# Substitutions in a minibinder against CheD

The target is a probable bacterial chemoreceptor glutamine deamidase, CheD, and the binder is a 67-residue miniprotein.

Target sequence: MQKIKDLMAQLPLYWLHPGELFVSRQATLVTTILGSCVTVCLFHPLHRAGAMCHCLLPVGDLDRDKQSYRYVDSTLPKMIKALKETGLPLQGMQAKLFGGAIITAKSAPVSETSVRIGPANVEMARNVLKNLGIPLVAECVGGHKGYKLFFNSGTGEVFLSRL

Starting binder sequence: DIDIEEAAELLGIDPDGDFELISSKRDGDEWTVVLRSKRNPKIVLKETYIEYDGEPVLIDIILTKDN

Predicted complex (target, then binder):
């Protein structure tokens, strides 16, 4: 898209991988690709700064590794803490939620004991944002195609195409 | 048909993370891997990757929980 090309000439570009967290006061064009994973973009309109995550699973396993950003339930509070440490107040923060698609692989049978992670990630993200008191001002979730997105952390804009 | 350690490296799966890579299978442009939770062996993940612009991209995760 021509708008994205213009932004790439003006802003640093950061590719956010699964299990990573982006937090910065510097305006950055952050990009990722989502299937069943979800991304939450947080943006403070008055301070013109934000954060973005790429989570794989809705809840953490009973594991000792607490440095992971793979889990929705623990990553969203960590994003808030990280943003507060940069000097941003929670009041006025806005969230946008993307991903959580149901993509059927060629050889991916579904059994009665299986859980499709896409919808579970979306539900958890909505619940945690509600519990944190952060308004979810936009979402584009579900469906059967992946998402390619670009988040401008300096404006809160998200540019989205379906794969 | 990909060695477990090679698959983990190519897909960026942390060998010290929460899950152990049990098997890997490639079918054309899709890679499917099975992982088992180290702390709760009843939890199994099936992850599917595709190639996008020369890189593996995680597109699907199915969680299975044994009784």
């Amino acid at each position: 898209m021509q708008k994205i090309k213009d932004l790439m000439a003006q802003l640093p570009l950061y590719w956010l991988h699964p299990g990573e967290l982006f937090v910065s006061r510097q305006a950055t064009l952050v990009t990722t690709i989502l299937g069943s994973c979800v991304t939450v973009c947080l943006f403070h309109p008055l301070h013109r700064a934000g954060a973005m995550c790429h989570c794989l699973l809705p809840v953490g396993d009973l594991d000792r590794d607490k440095q992971s950003y793979r889990y929705v339930d623990s990553t969203l509070p960590k994003m808030i803490k990280a943003l507060k440490e940069t000097g941003l107040p929670l009041q006025g923060m806005q969230a946008k939620l993307f991903g959580g698609a149901i993509i059927t692989a060629k050889s991916a049978p579904v059994s009665e004991t299986s859980v499709r992670i896409g919808p579970a990630n979306v539900e958890m993200a909505r619940n945690v944002l509600k519990n944190l008191g952060i308004p979810l001002v936009a979402e584009c979730v579900g469906g059967h195609k992946g998402y390619k997105l670009f988040f401008n952390s300096g404006t809160g804009e998200v540019f989205l195409s379906r794969l | 048909d990909i060695d477990i350690e090679e698959a983990a490296e190519l897909l960026g799966i942390d060998p010290d993370g929460d899950f152990e890579l049990i098997s890997s299978k490639r079918d054309g442009d899709e890679w499917t891997v099975v992982l088992r939770s180290k702390r709760n062996p009843k939890i199994v993940l099936k992850e599917t990757y595709i190639e996008y612009d020369g890189e593996p991209v995680l597109i699907d995760i199915i969680l299975t929980k044994d009784n």

The site on CheD includes the G35–C37 loop, a strand running from T113 to R116, and the helical residue I117. Around them lie the nonpolar I33, L56, L57, I103 and L163, and loops bearing D61, D63, R70 and Y71. In the starting design, the binder's fourth strand forms backbone hydrogen bonds with target S36, T113 and V115.

All structures here are computed, and every statement about binding is a prediction from the modeled interface, not a measurement. Each variant is built on the best design so far and compared with it. Substitutions always refer to the binder.

## I61A and I62Y

This variant underperforms the starting design in silico by a wide margin. In the fourth strand, binder I61 rests against target L56 and I117, while binder I62 only grazes target S114 and V115. The variant cannot be placed reliably, so lost nonpolar contact and added aromatic bulk are both possible causes.

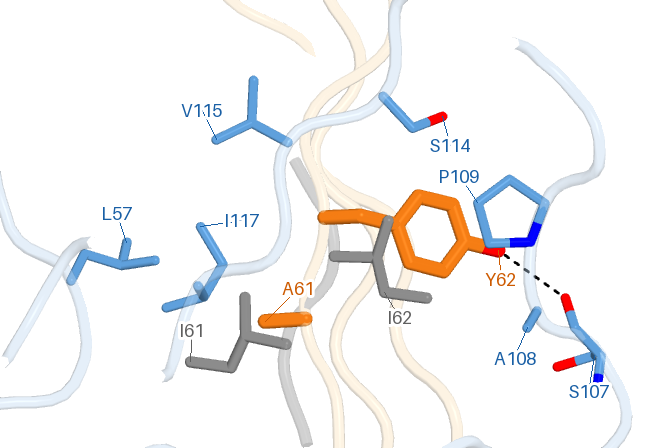
I61A and I62Y near target L57, S114, V115 and I117, with old side chains in gray, new ones in orange and target residues in blue. Each close-up shows one of several predicted models, with close polar atoms joined by dashes; the text counts only contacts that most of the models share.

## L45A

L45A is expected to hurt. Binder L45, in the third strand, lies against target L57. No dependable pose emerges with alanine, whose methyl group is probably too short to maintain that hydrophobic contact.

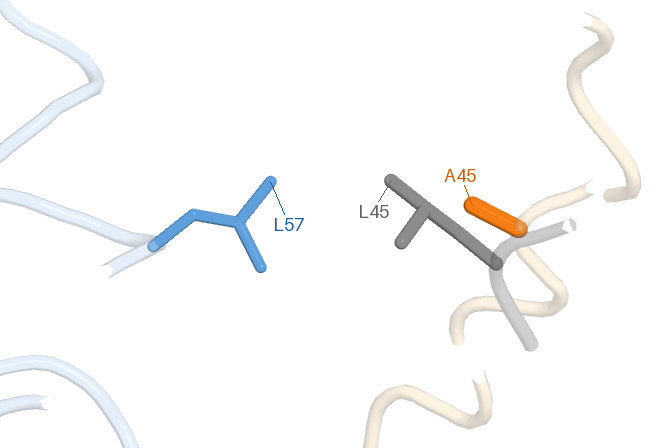
L45A beside target L57.

## D27Q and D60Q

Together, D27Q and D60Q underperform in silico. The original aspartates make little contact, whereas binder Q27 reaches target S107 and binder Q60 engages target T104, A105 and A108. However, the fourth strand loses hydrogen bonds to target S36, T113 and S114. The new contacts appear to be a poor exchange for the strand's anchoring.

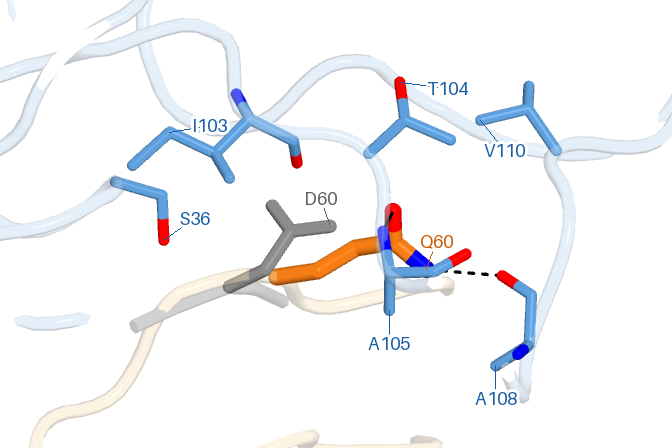
D60Q with target S36, I103, T104, A105 and A108.

## F19G and E30M

The model expects this pair to hurt, and it yields no trustworthy complex. Binder F19, in the first strand, covers target L57, while binder E30 has no persistent partner. Glycine removes the ring and can destabilize a strand, which makes it the likelier cause, though it is not tested alone.

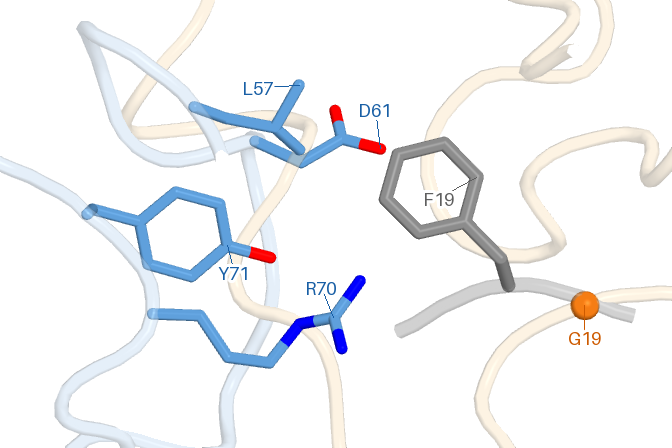
F19G, laid onto the earlier design's pose, near target L57, D61, R70 and Y71.

## D18E and F19M

The variant with D18E and F19M underperforms in silico. Binder D18, in a loop, hydrogen-bonds to target Y71 but sits near the like-charged target D63. Glutamate keeps that charge, and methionine replaces the ring against target L57 with a flexible chain. The resulting pose is too uncertain to show which matters.

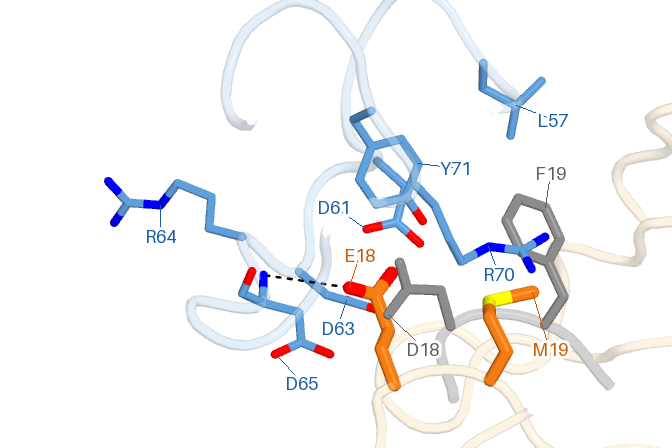
D18E and F19M near target L57, D63, R70 and Y71.

## I43R and Y52W

These third-strand substitutions are expected to hurt. Binder R43 forms a salt bridge with target D61, which isoleucine hardly reached, and binder W52 meets target I33 and L163 as tyrosine did. Binder T64 loses its hydrogen bond to target S114, but its neighbors gain contacts, so the interface changes do not clearly explain the result.

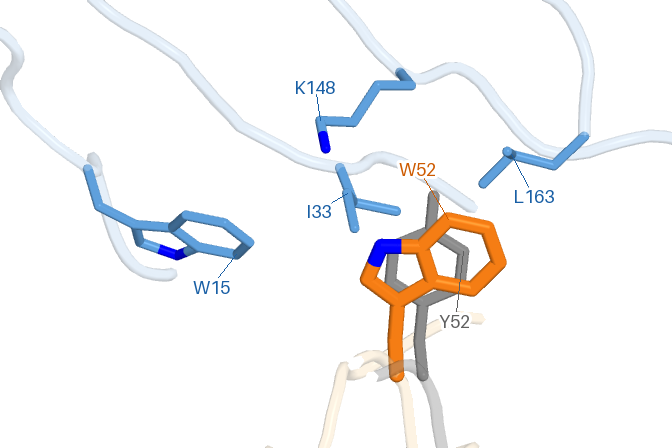
Y52W with target W15, I33, K148 and L163.

## R39M

R39M outperforms the starting design in silico. Binder R39, in a loop, lies against target L62 and D63. Methionine keeps only the L62 contact, and binder D60 now settles against target I103. An uncharged chain may suit the leucine better, and it avoids placing a positive charge near target R64. R39M is carried forward.

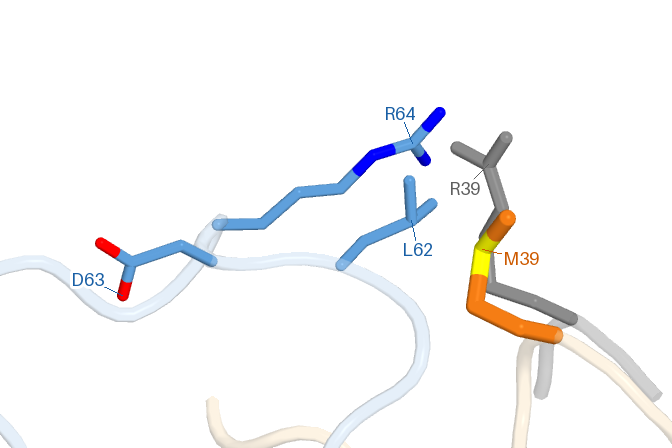
R39M beside target L62, D63 and R64.

## K46F and I61L

A large loss is predicted for K46F with I61L. Binder K46, in the third strand, has no lasting target contact, whereas binder I61 sits against target L56 and I117. Leucine keeps the volume of isoleucine but moves its branch point. With no reliable pose, this change of shape cannot be separated from the effect of the added phenylalanine.

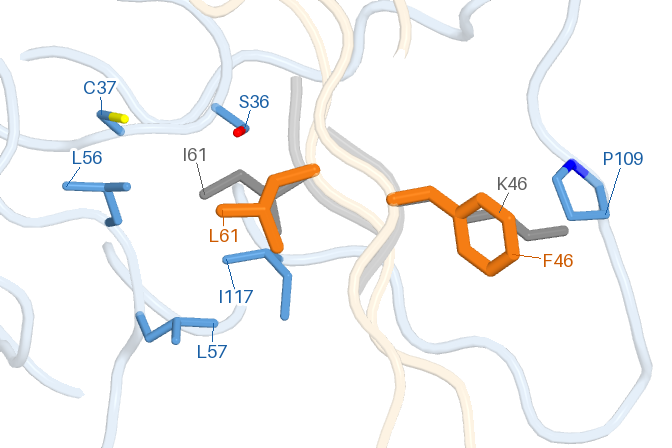
I61L and K46F with target S36, C37, L56, L57 and I117.

## Y52K and I62F

This combination underperforms severely in silico, and its position on CheD is unresolved. Binder Y52 contacts target I33, K148 and L163, so lysine would bring a positive charge to a partly nonpolar patch that already has one. Phenylalanine adds bulk where binder I62 only skims the target strand. Either could be responsible.

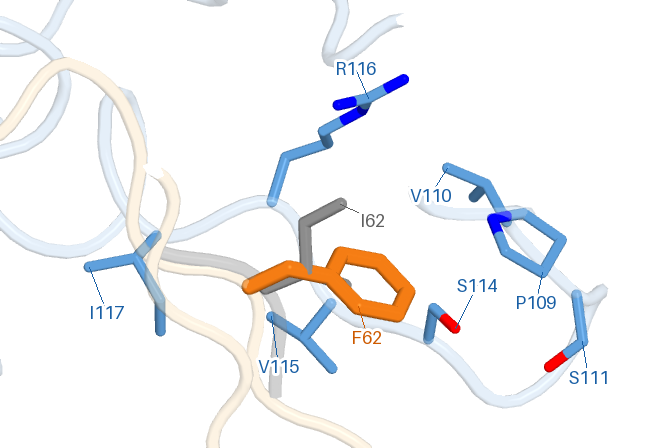
I62F, laid onto the earlier design's pose, near target V110, S114, V115 and R116.

## L63A

Replacing binder L63 with alanine is expected to hurt. The backbone hydrogen bond to target V115 survives, as does contact with target I117, but packing against V115 disappears. The smaller side chain probably buries less of this nonpolar surface.

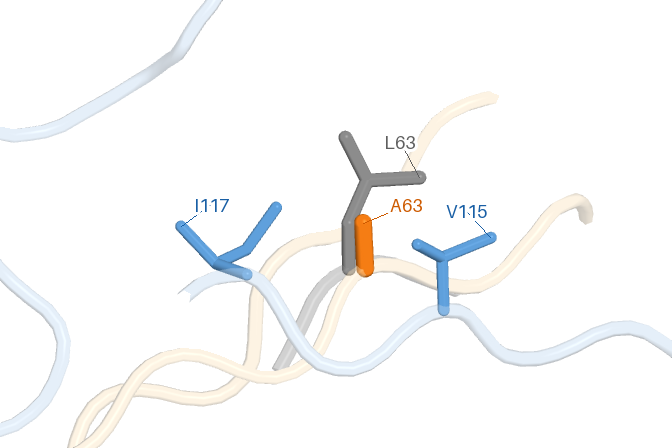
L63A beside target V115 and I117.

## I59M and D66I

I59M with D66I outperforms the best design so far in silico. Binder M59 keeps the backbone bond to target S36 and the contact with target I103, but no longer touches target G35. Position 66, in the terminal loop, has no stable partner before or after.

Nearby, binder D60 gains hydrogen bonds to the backbone of target I103 and T104, and binder T48 meets T104, while binder L63 loses its packing against target V115. A closer fit to the target's I103–T104 loop may explain the gain, although neither substitution is isolated. Both are carried forward.

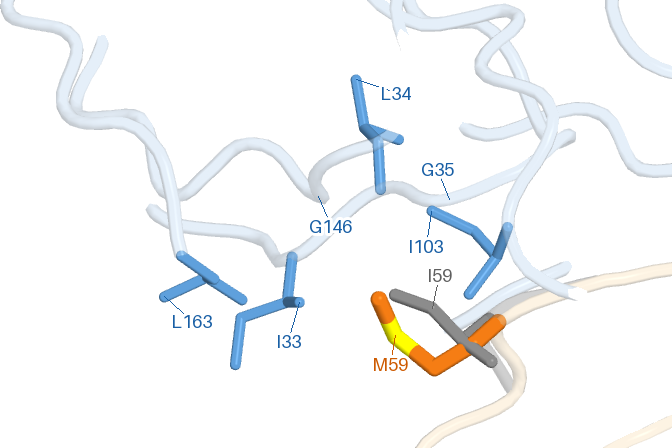
I59M among target I33, L34, G35, I103 and L163.

## I61L

On its own, I61L underperforms in silico. Like isoleucine, binder L61 contacts target L56, L57 and I117 and makes backbone bonds to target S36 and I117. Binder D60 loses its bond to the backbone of target I103, while binder K65 gains one to target T113. These changes offer no clear explanation, though the altered branching may shift the strand.

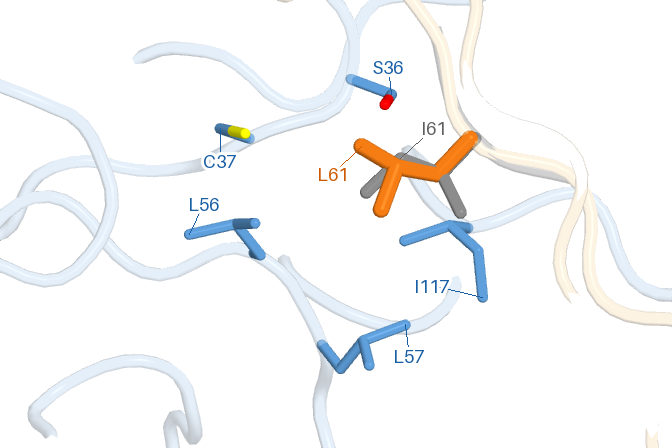
I61L with target S36, C37, L56, L57 and I117.

## M39H and L63I

This pair is expected to hurt substantially. Binder M39, which now lies against target D61, gives way to a histidine that hydrogen-bonds to target R64. Binder I63 preserves the backbone bond to target V115 and touches both V115 and I117. Little is visibly lost, and the contacts do not account for so large a decline.

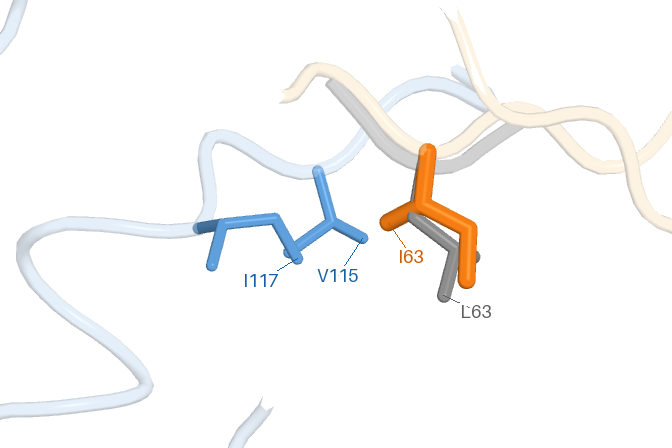
L63I beside target V115 and I117.

## S37Y and I61M

In silico, S37Y with I61M underperforms the best design so far. In the second strand, binder Y37 only brushes target D61, as serine does at this stage. Binder M61 retains the backbone bonds and the contacts with target L56 and I117, but loses target L57. That loss may contribute, though the tyrosine cannot be excluded.

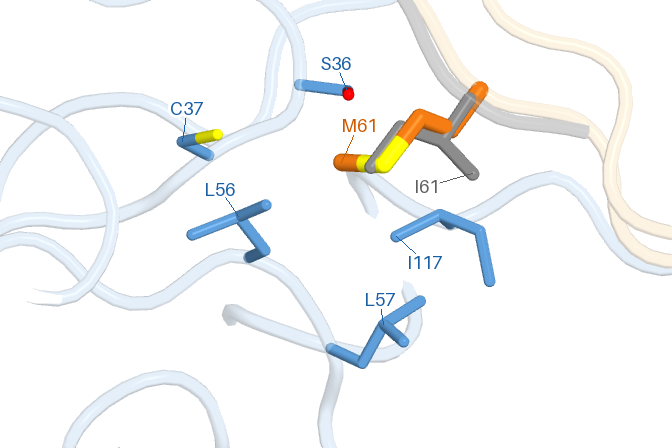
I61M with target S36, C37, L56, L57 and I117.

## I61A

Alone, I61A is expected to hurt badly. Binder A61 still touches target I117 and bonds to its backbone, but it loses target L56 and L57 along with the hydrogen bond to target S36. Alanine apparently leaves this space underfilled and offers no polar interaction in return.

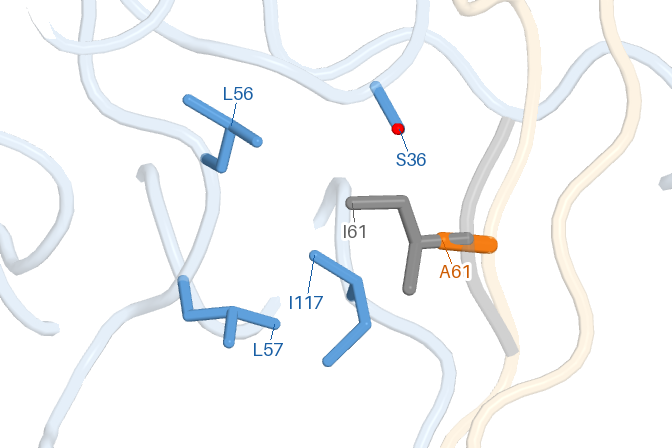
I61A with target S36, L56, L57 and I117.

## Y52L and I61F

The Y52L and I61F variant underperforms heavily in silico, with no credible binding arrangement. Leucine removes the ring that binder Y52 sets against target L163. Phenylalanine at binder position 61 may be too large for the space between target L56, L57 and I117, but the two effects cannot be separated.

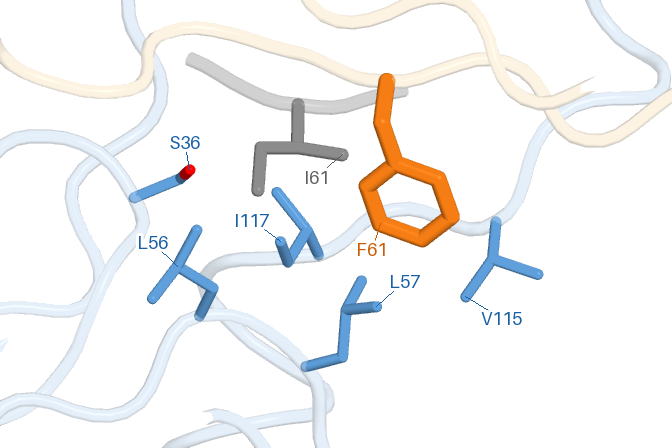
I61F with target S36, L56, L57, V115 and I117.

## M59E and T64K

These fourth-strand substitutions are expected to hurt greatly. Binder M59 rests against target I103, an unfavorable neighbor for a carboxylate. Binder T64 touches target T113 and hydrogen-bonds to target S114, a short-range interaction that lysine may not reproduce. The model finds no convincing pose, so both explanations are tentative.

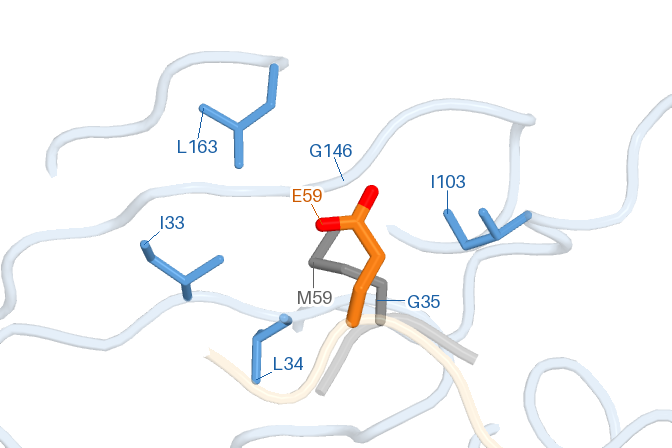
M59E among target I33, L34, G35, I103 and L163.

## G17W and I61Q

G17W and I61Q together outperform the best design so far in silico. Binder G17, in a loop, has no consistent contact, whereas tryptophan lies against target L56 and R70 and hydrogen-bonds to target Y71. Binder D14 also gains a salt bridge with R70.

Binder Q61 gives up target L56 and L57, but keeps its backbone bonds and its contact with target I117, and adds a side-chain hydrogen bond to target S36. The tryptophan may take over the covering of L56 while the glutamine satisfies a polar group. Neither can be credited alone, and both are carried forward.

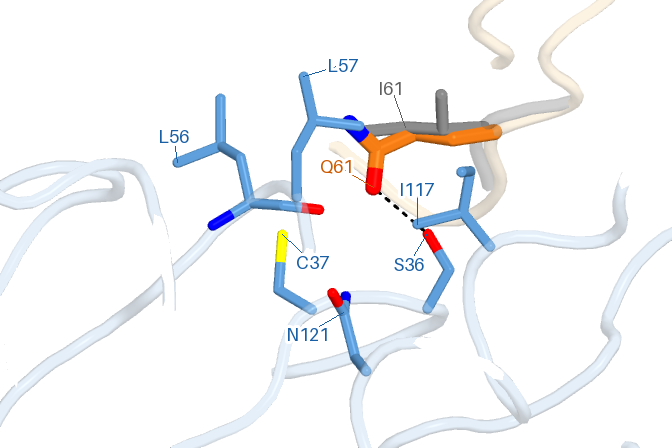
I61Q with target S36, L56, L57, I117 and N121.

## L63N and K65R

L63N with K65R is expected to hurt considerably. Binder N63 and R65 keep the backbone bonds to target V115 and T113, and N63 still touches target I117, though with a polar side chain. Farther away, binder T48 and D60 lose packing against target T104, and D60 loses a hydrogen bond to it. A poorer match to I117 and a looser hold on that loop may both contribute.

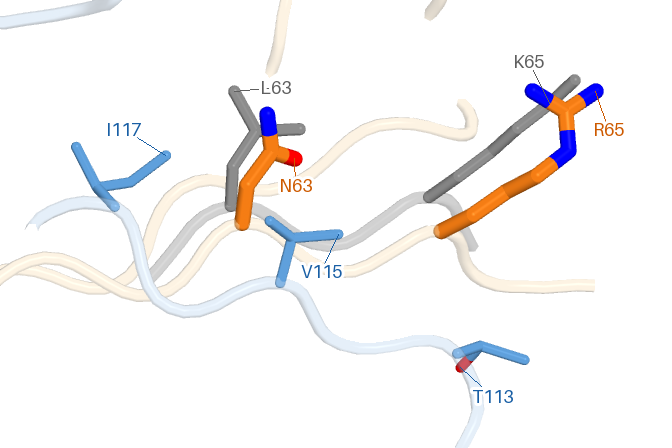
L63N and K65R with target T113, V115 and I117.

## The resulting design

The best design overall carries G17W, R39M, I59M, I61Q and D66I. It outperforms the starting design in silico by a large margin, and its interface is predicted with confidence.

Final binder sequence: DIDIEEAAELLGIDPDWDFELISSKRDGDEWTVVLRSKMNPKIVLKETYIEYDGEPVLMDQILTKIN

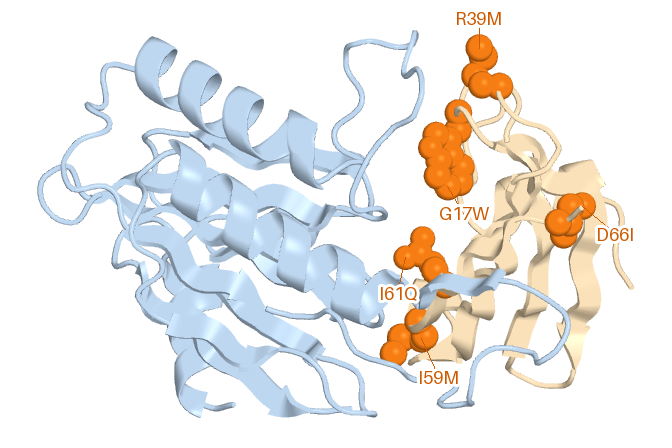
The final complex, with the target in pale blue, the binder in pale orange and side chains that differ from the start as orange spheres.

## What the predictions favor against CheD

The predictions favor a binder strand whose backbone at positions 59, 61, 63 and 65 hydrogen-bonds to target S36, I117, V115 and T113, respectively. Along it, the preferred design sets nonpolar V57, L58, M59 and L63 against target I33, L56, I103 and I117. Short polar side chains complete the strand, with binder D60 bonding to the target's I103–T104 loop and binder T64 to target S114.

Binder position 61 is sensitive to shape. Isoleucine is favored over leucine or alanine, and glutamine does well alongside W17, the only setting in which it is tested. Beyond the strand, the preferred design covers target L57 with F19 and L45, target L163 with Y52, and target L56 and R70 with W17. Binder D14 and D18 supply polar partners for target R70 and Y71, and methionine is favored over arginine at binder position 39.

The predictions argue against trimming binder positions 45, 61 or 63 to alanine. Evidence from paired substitutions also cautions, less firmly, against aromatic residues at 61 or 62, charges at 52 or 59, and removing the ring at 19. An added salt bridge or loop contact is not expected to help in every case, particularly when the central strand loses hydrogen bonds.